The starting design is a helical minibinder of 63 residues, and it has no reliably predicted way of sitting on its target, a Bacillota protein containing a calcium/calmodulin-dependent protein kinase II association domain. All structures and outcomes here are computed, and none has been tested experimentally.

Target sequence: MDEKTKVTELVLRYKEAICTQDKEAFRALWCEQEGNTLISVTKRFEGTDRIVDDFLIGGIHASYETIDLIVDDVDVRLITEDVAIVVFAYCTQCIRRETKEPYGIQGLETQVAIKENGEWKLAHVHYSK

Starting binder: MKISLEEIISYIEKNAEKNKHFFILSNNIKSAKKRYSGGDLEFVIKSMLERFAKRGRLEEIFK

In silico complex, binder last:
Amino acid sequence: MDEKTKVTELVLRYKEAICTQDKEAFRALWCEQEGNTLISVTKRFEGTDRIVDDFLIGGIHASYETIDLIVDDVDVRLITEDVAIVVFAYCTQCIRRETKEPYGIQGLETQVAIKENGEWKLAHVHYSK
Amino acid sequence: MKISLEEIISYIEKNAEKNKHFFILSNNIKSAKKRYSGGDLEFVIKSMLERFAKRGRLEEIFK
């Protein structure tokens, strides 16, 4: 399996971890080394603990009863053998937890993936709408 | 000449290894099947196919 396909599979695991709101699966996507970051439409999260506990749990899980993250048009650019830039189109289809009202956005997401001990891992995520 | 939703899905799944867009779409469908059934599943898959078609990807099914 070529490296671009492996990075695409990382994107799909990211999508699935968000859709299932699976804390352990989501944490496992991120580099072991320090310095991971995620920038949502409105906030910046520094470090894996803030990304998992505040973005996924305090944000997504707390806000939505369900979330479907749909990923399209995944483009992978291998900058080096160990560094990739990923851009994909996405949309979300959510049900808000408190109101039961539907909600969703669409936009583009950029990721930086790093090969750590032979495995592709997330170092940075940035999405807009 | 009408193609059923099941026939479209089967074609996408069969060609997922050859076409990166089908690979991604088949994964989206597989993921949806874990969370939805019946009419809800059908609605979600049709929405995915509509977005796929709007991006000009539908013609790849017929190539």

Each round makes its substitutions in the binder, always working from the best design so far and comparing against it.

Q: What does R57H do in the first round?

A: Predicted affinity rises sharply. The binder now takes a defined position, with H57, in its fourth helix, hydrogen bonding to target D73. A compact hydrogen-bond donor may suit this spot better than a long arginine. R57H is carried forward.

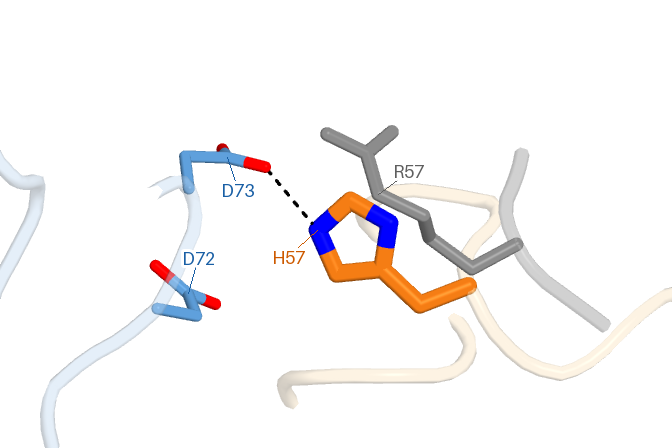
R57H beside target D72 and D73, with the old side chain gray, the new one orange and target residues blue. Throughout, dashed lines are the polar contacts of just the one model drawn; the text goes by what most predictions agree on, which may be fewer bonds.

Q: What about K20L and R55H together?

A: The pair is predicted to be severely damaging. K20, in the second helix, only grazes target V74, whereas R55, in the third, forms salt bridges with target D72 and D73. The variant has no dependable placement. Losing the bridges is a plausible cause, but this round cannot separate the substitutions.

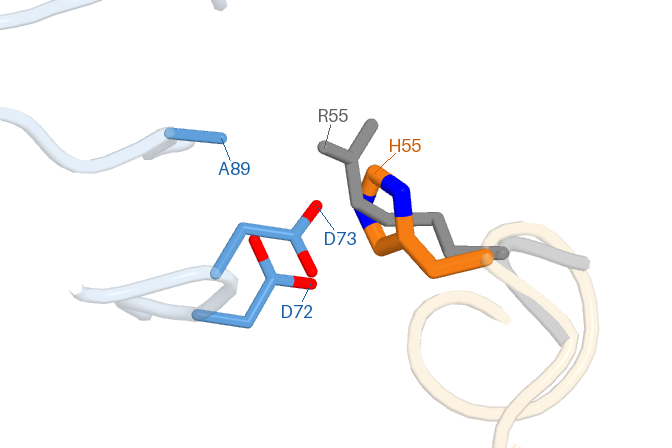
R55H, overlaid on the earlier design's pose, with target D72, D73 and A89.

Q: How does S31N fare?

A: It is expected to give a much weaker binder. S31, in the second helix, hydrogen bonds to target E16, and with asparagine the binding arrangement becomes uncertain. Both side chains are polar, so serine's size or bonding geometry may matter.

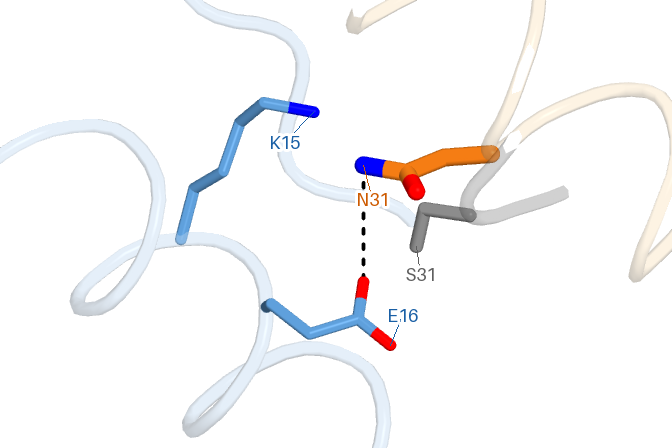
S31N near target K15 and E16.

Q: What follows from H21Y?

A: Predicted affinity falls. In the second helix, H21 just brushes target D73, while tyrosine rests against it. Elsewhere, binder S47 loses its hydrogen bond to target Q93, which may outweigh the added packing.

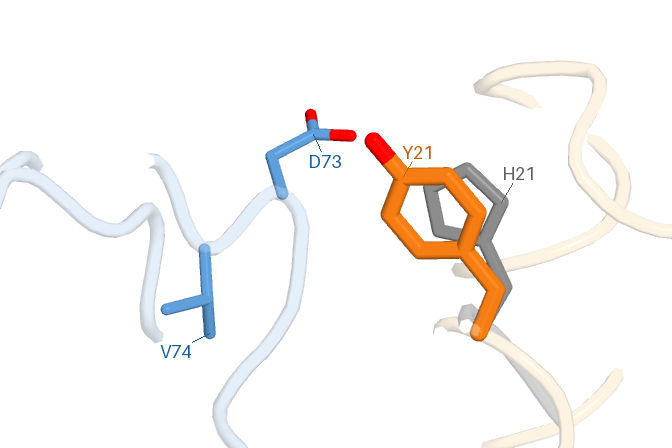
H21Y with target D73 and V74.

Q: And R55L?

A: This is predicted to be damaging. Leucine still lies against target D72, but cannot form arginine's salt bridges to D72 and D73. Packing alone seems a poor match for this acidic patch.

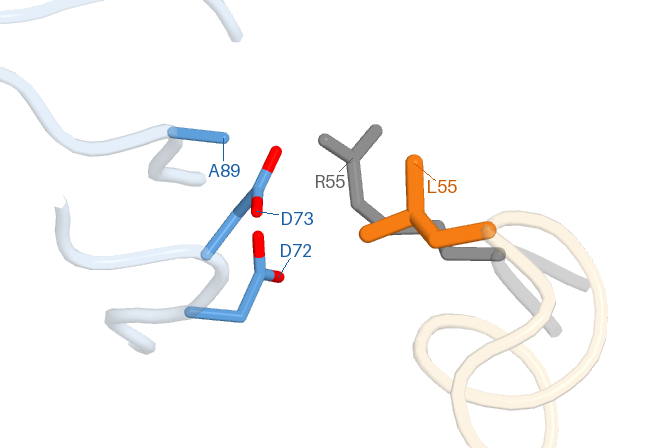
R55L beside target D72, D73 and A89.

Q: What happens with N27M plus R51D?

A: Predicted affinity falls steeply. N27, in the second helix, touches target L12 and hydrogen bonds to target K15. R51, in the third, forms a salt bridge with target D72, contacts C91, and hydrogen bonds to the target's Q106 and Y90 backbone. The variant cannot be placed reliably. Aspartate may be repelled by D72, though methionine's loss of a polar group could also contribute.

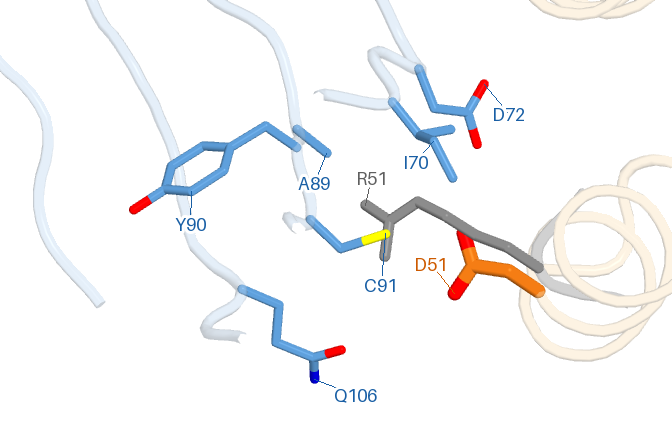
R51D among target I70, D72, Y90, C91 and Q106.

Q: Does I24L change anything?

A: It is predicted to be tolerated, with no clear gain, and is not kept. I24, in the second helix, nestles against target L12 and V74, while leucine meets target D72 and V74. Binder F23 also loses contact with target T8. Similar hydrophobic bulk apparently serves about as well.

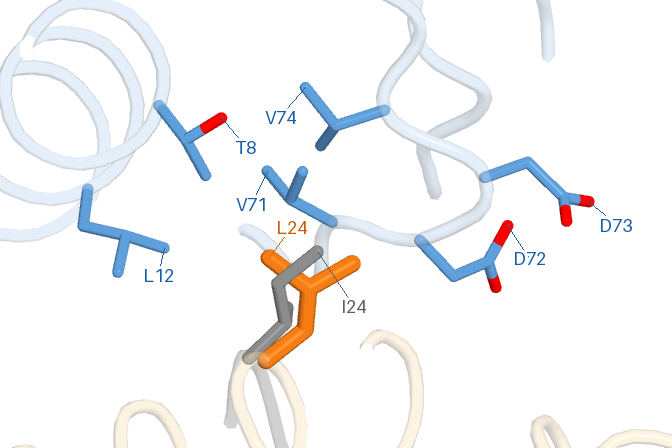
I24L with target T8, L12, D72 and V74.

Q: Where does R55Y lead?

A: To what is expected to be a far weaker binder. Arginine pairs with target D72 and D73, whereas tyrosine leaves no convincing binding arrangement. It lacks the charge, as leucine does, and its rigid ring may be harder to accommodate.

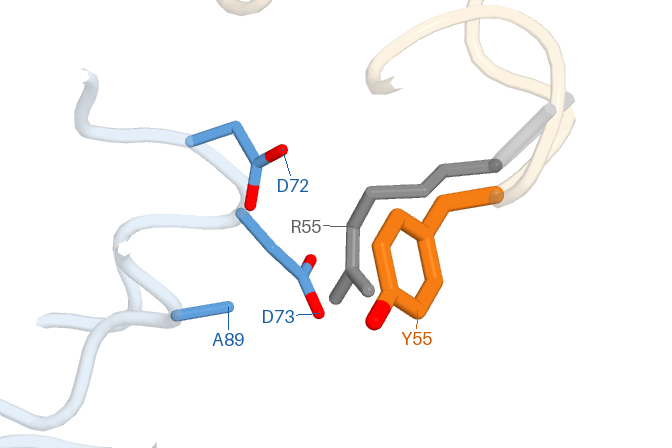
R55Y near target D72, D73 and A89.

Q: What is the effect of N28V?

A: It is predicted to be highly damaging. N28, in the second helix, leans on target K15, and with valine the binder's position is unresolved. A short, branched, nonpolar side chain may fit poorly here.

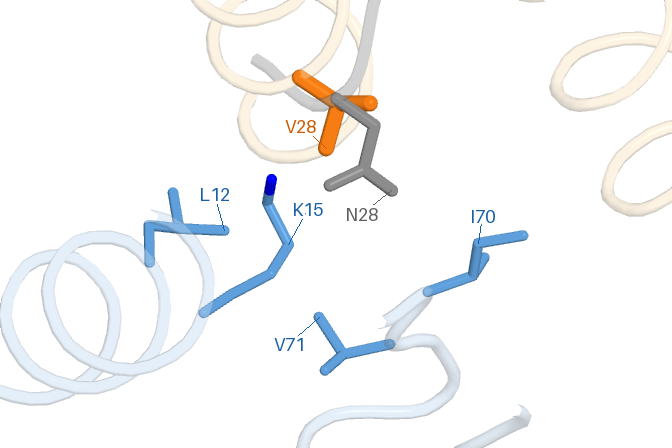
N28V with target L12, K15, I70 and V71.

Q: How about Y36L?

A: Predicted affinity falls. From a loop, Y36 lies against target D68 and hydrogen bonds to it. Leucine has no hydroxyl and scarcely reaches D68. A new hydrogen bond from binder S31 to target K15 apparently does not compensate.

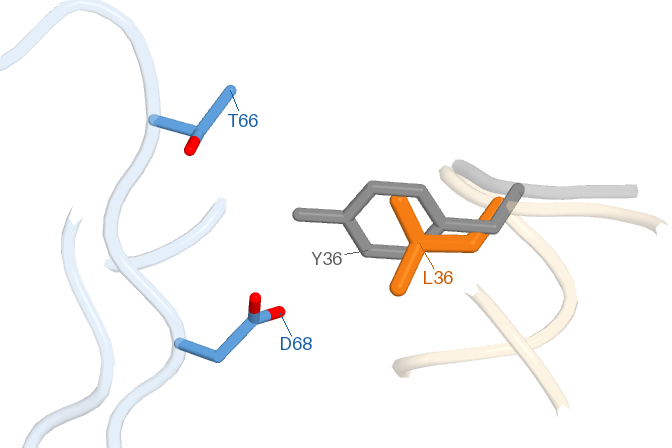
Y36L beside target T66 and D68.

Q: What does A16P do?

A: The variant is expected to be a weaker binder. Neither residue at this first-helix position keeps contact with the target, and binder K20 even gains a hydrogen bond to the backbone of target V74. The contacts do not explain the result, although proline may disturb the helix.

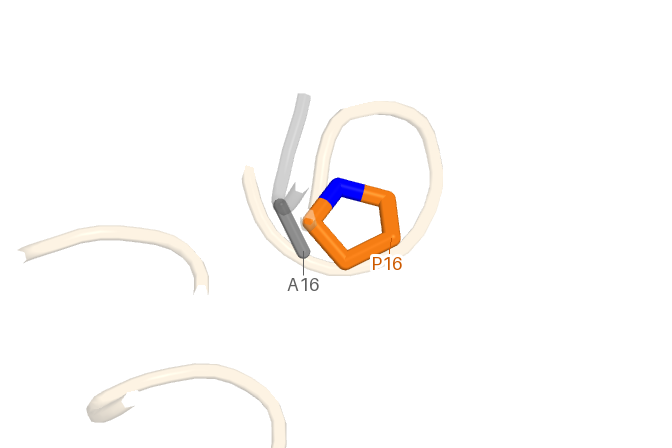
A16P, with no target residue close enough to draw.

Q: What comes of N27S with R55K?

A: The pair is predicted to be advantageous. S27 retains the contact with target L12 and the hydrogen bond to target K15, and adds a backbone hydrogen bond to K15. K55 preserves arginine's salt bridges to target D72 and D73. Neither substitution can be credited alone, and both join H57 in the best design so far.

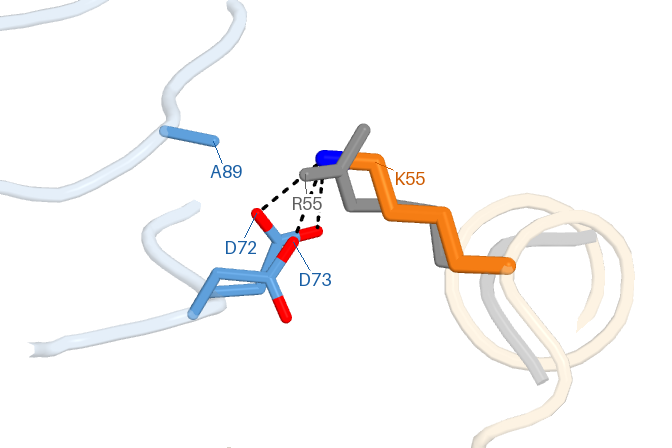
R55K with target D72, D73 and A89.

Q: And I24V combined with Y36Q?

A: Predicted affinity falls. Valine touches target L12, V71 and V74, as isoleucine now does. Glutamine keeps the hydrogen bond to target D68 but loses tyrosine's packing. Either smaller side chain may fill the interface less well, even though binder N28 gains contact with target I70 and binder S31 bonds to target K15.

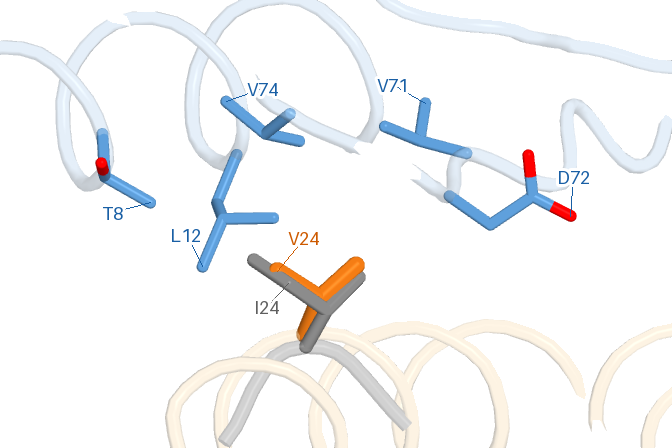
I24V near target L12, V71 and V74.

Q: How does N28W turn out?

A: It is predicted to be damaging. N28 now hydrogen bonds to the backbone of target V71, and tryptophan trades that for packing against target K15 and I70. Binder S27 loses its backbone bond to K15, and binder R51 its hydrogen bonds to target Y90 and Q106, suggesting that the large ring shifts the interface.

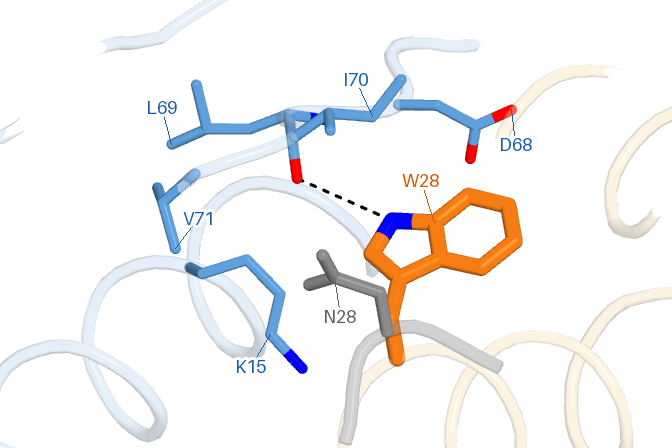
N28W among target K15, I70 and V71.

Q: What happens with G39E?

A: Predicted affinity holds about level, and the substitution is not kept. Neither glycine nor glutamate at this third-helix position consistently touches the target, which probably explains the indifference.

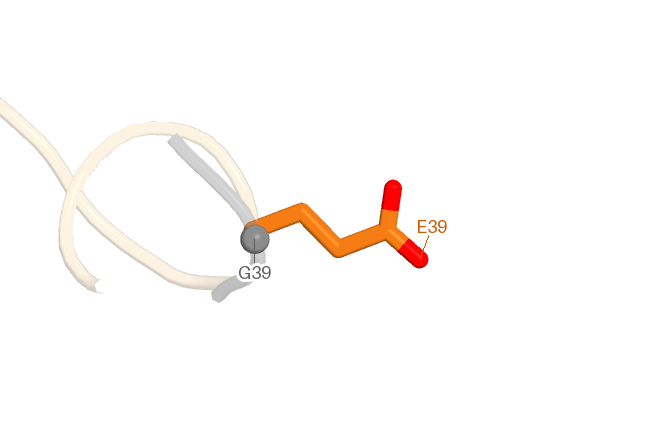
G39E, with no target residue within drawing range.

Q: What about N28Q?

A: It is expected to give a much stronger binder. Glutamine keeps the hydrogen bond to the backbone of target V71, adds one to target K15, and packs against both. Its extra methylene seems to extend the reach of an amide that valine and tryptophan lack.

The neighbors adjust too. Binder F23 and I24 leave target L12 and gain target T5 and T8, respectively. Binder S27 loses its backbone bond to K15, and binder R35 comes close to that lysine's like charge. N28Q is carried forward.

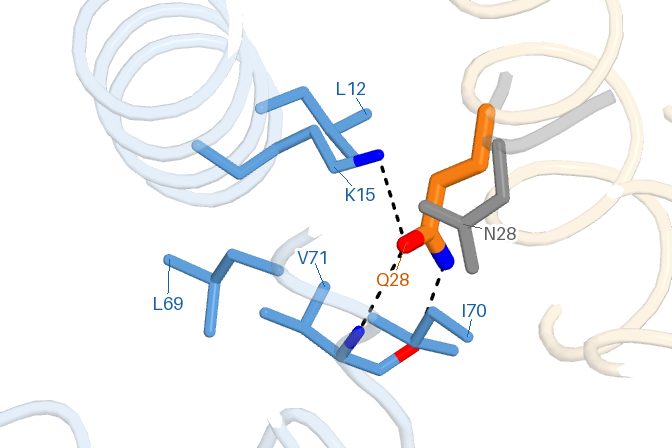
N28Q with target L12, K15, I70 and V71.

Q: What do F23M and Y36R do together?

A: They are predicted to be tolerated, leaving the best design so far unchanged. F23, in the second helix, spans target T5, T8 and E9, while methionine keeps only T8. Arginine replaces tyrosine's contacts with target D68 by a salt bridge, and both touches and hydrogen bonds to target T66. A loss at one site may offset a gain at the other.

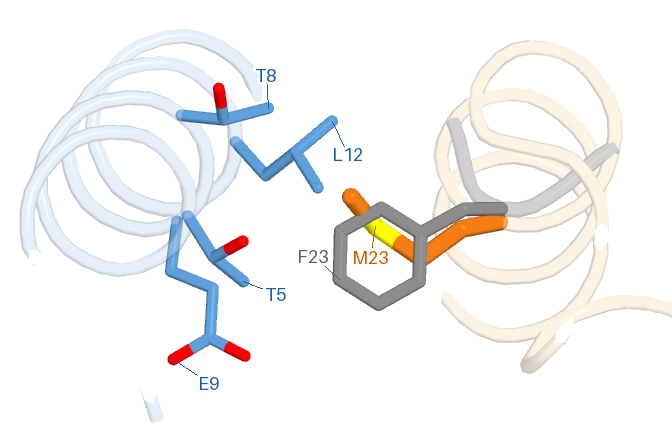
F23M beside target T5, T8, E9 and L12.

Q: How does S31H with R35F fare?

A: Predicted affinity falls, and the pair is dropped. S31 now only skims target E16, whereas histidine sits against target E16 and C19. R35, also in the second helix, contacts target C19 and T20 and forms a salt bridge with target D68, but phenylalanine keeps only T20. The lost bridge may be responsible, though histidine could share the blame.

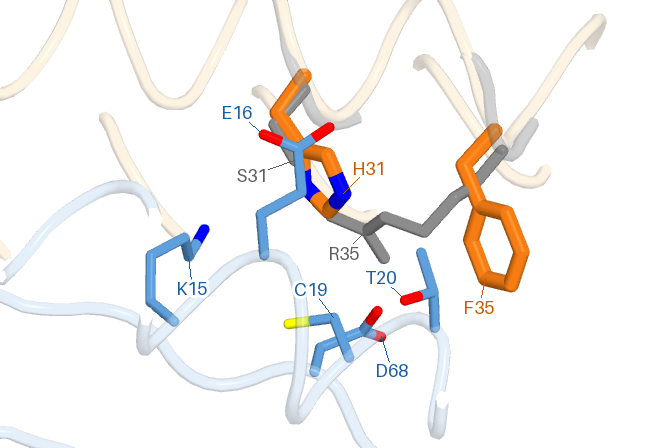
R35F and S31H with target K15, E16, C19, T20 and D68.

The best design overall carries N27S, N28Q, R55K and R57H. Its interface is modelled with confidence, and it is expected to be a far stronger binder than the start.

Final binder: MKISLEEIISYIEKNAEKNKHFFILSSQIKSAKKRYSGGDLEFVIKSMLERFAKKGHLEEIFK

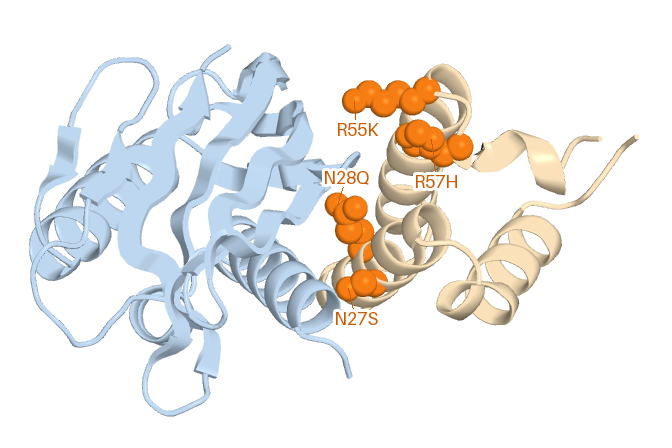
The final complex, with the target pale blue, the binder pale orange and side chains that differ from the start as orange spheres.

What, then, does this target want? The predictions favor positive charge and hydrogen-bond donors around its acidic D72 and D73, supplied by binder R51, K55 and H57. Nearby, binder M48 and F52 cover target I70 and D72, and binder S47 bonds to target Q93.

Along the binder's second helix, they favor hydrophobic bulk at 23 and 24, facing target T5, T8, E9 and V74, and glutamine at 28 to link target K15 with the V71 backbone. Small polar side chains appear to suit 27 and 31. Binder K34 pairs with target E16, while R35 and Y36 engage target D68, where position 36 seems to need both packing and a polar interaction.

The predictions argue against uncharged replacements at binder position 55, valine or tryptophan at 28, asparagine at 31, leucine at 36, tyrosine at 21 and proline at 16. An acid at 51 also looks unfavorable, although that evidence comes only from a paired substitution.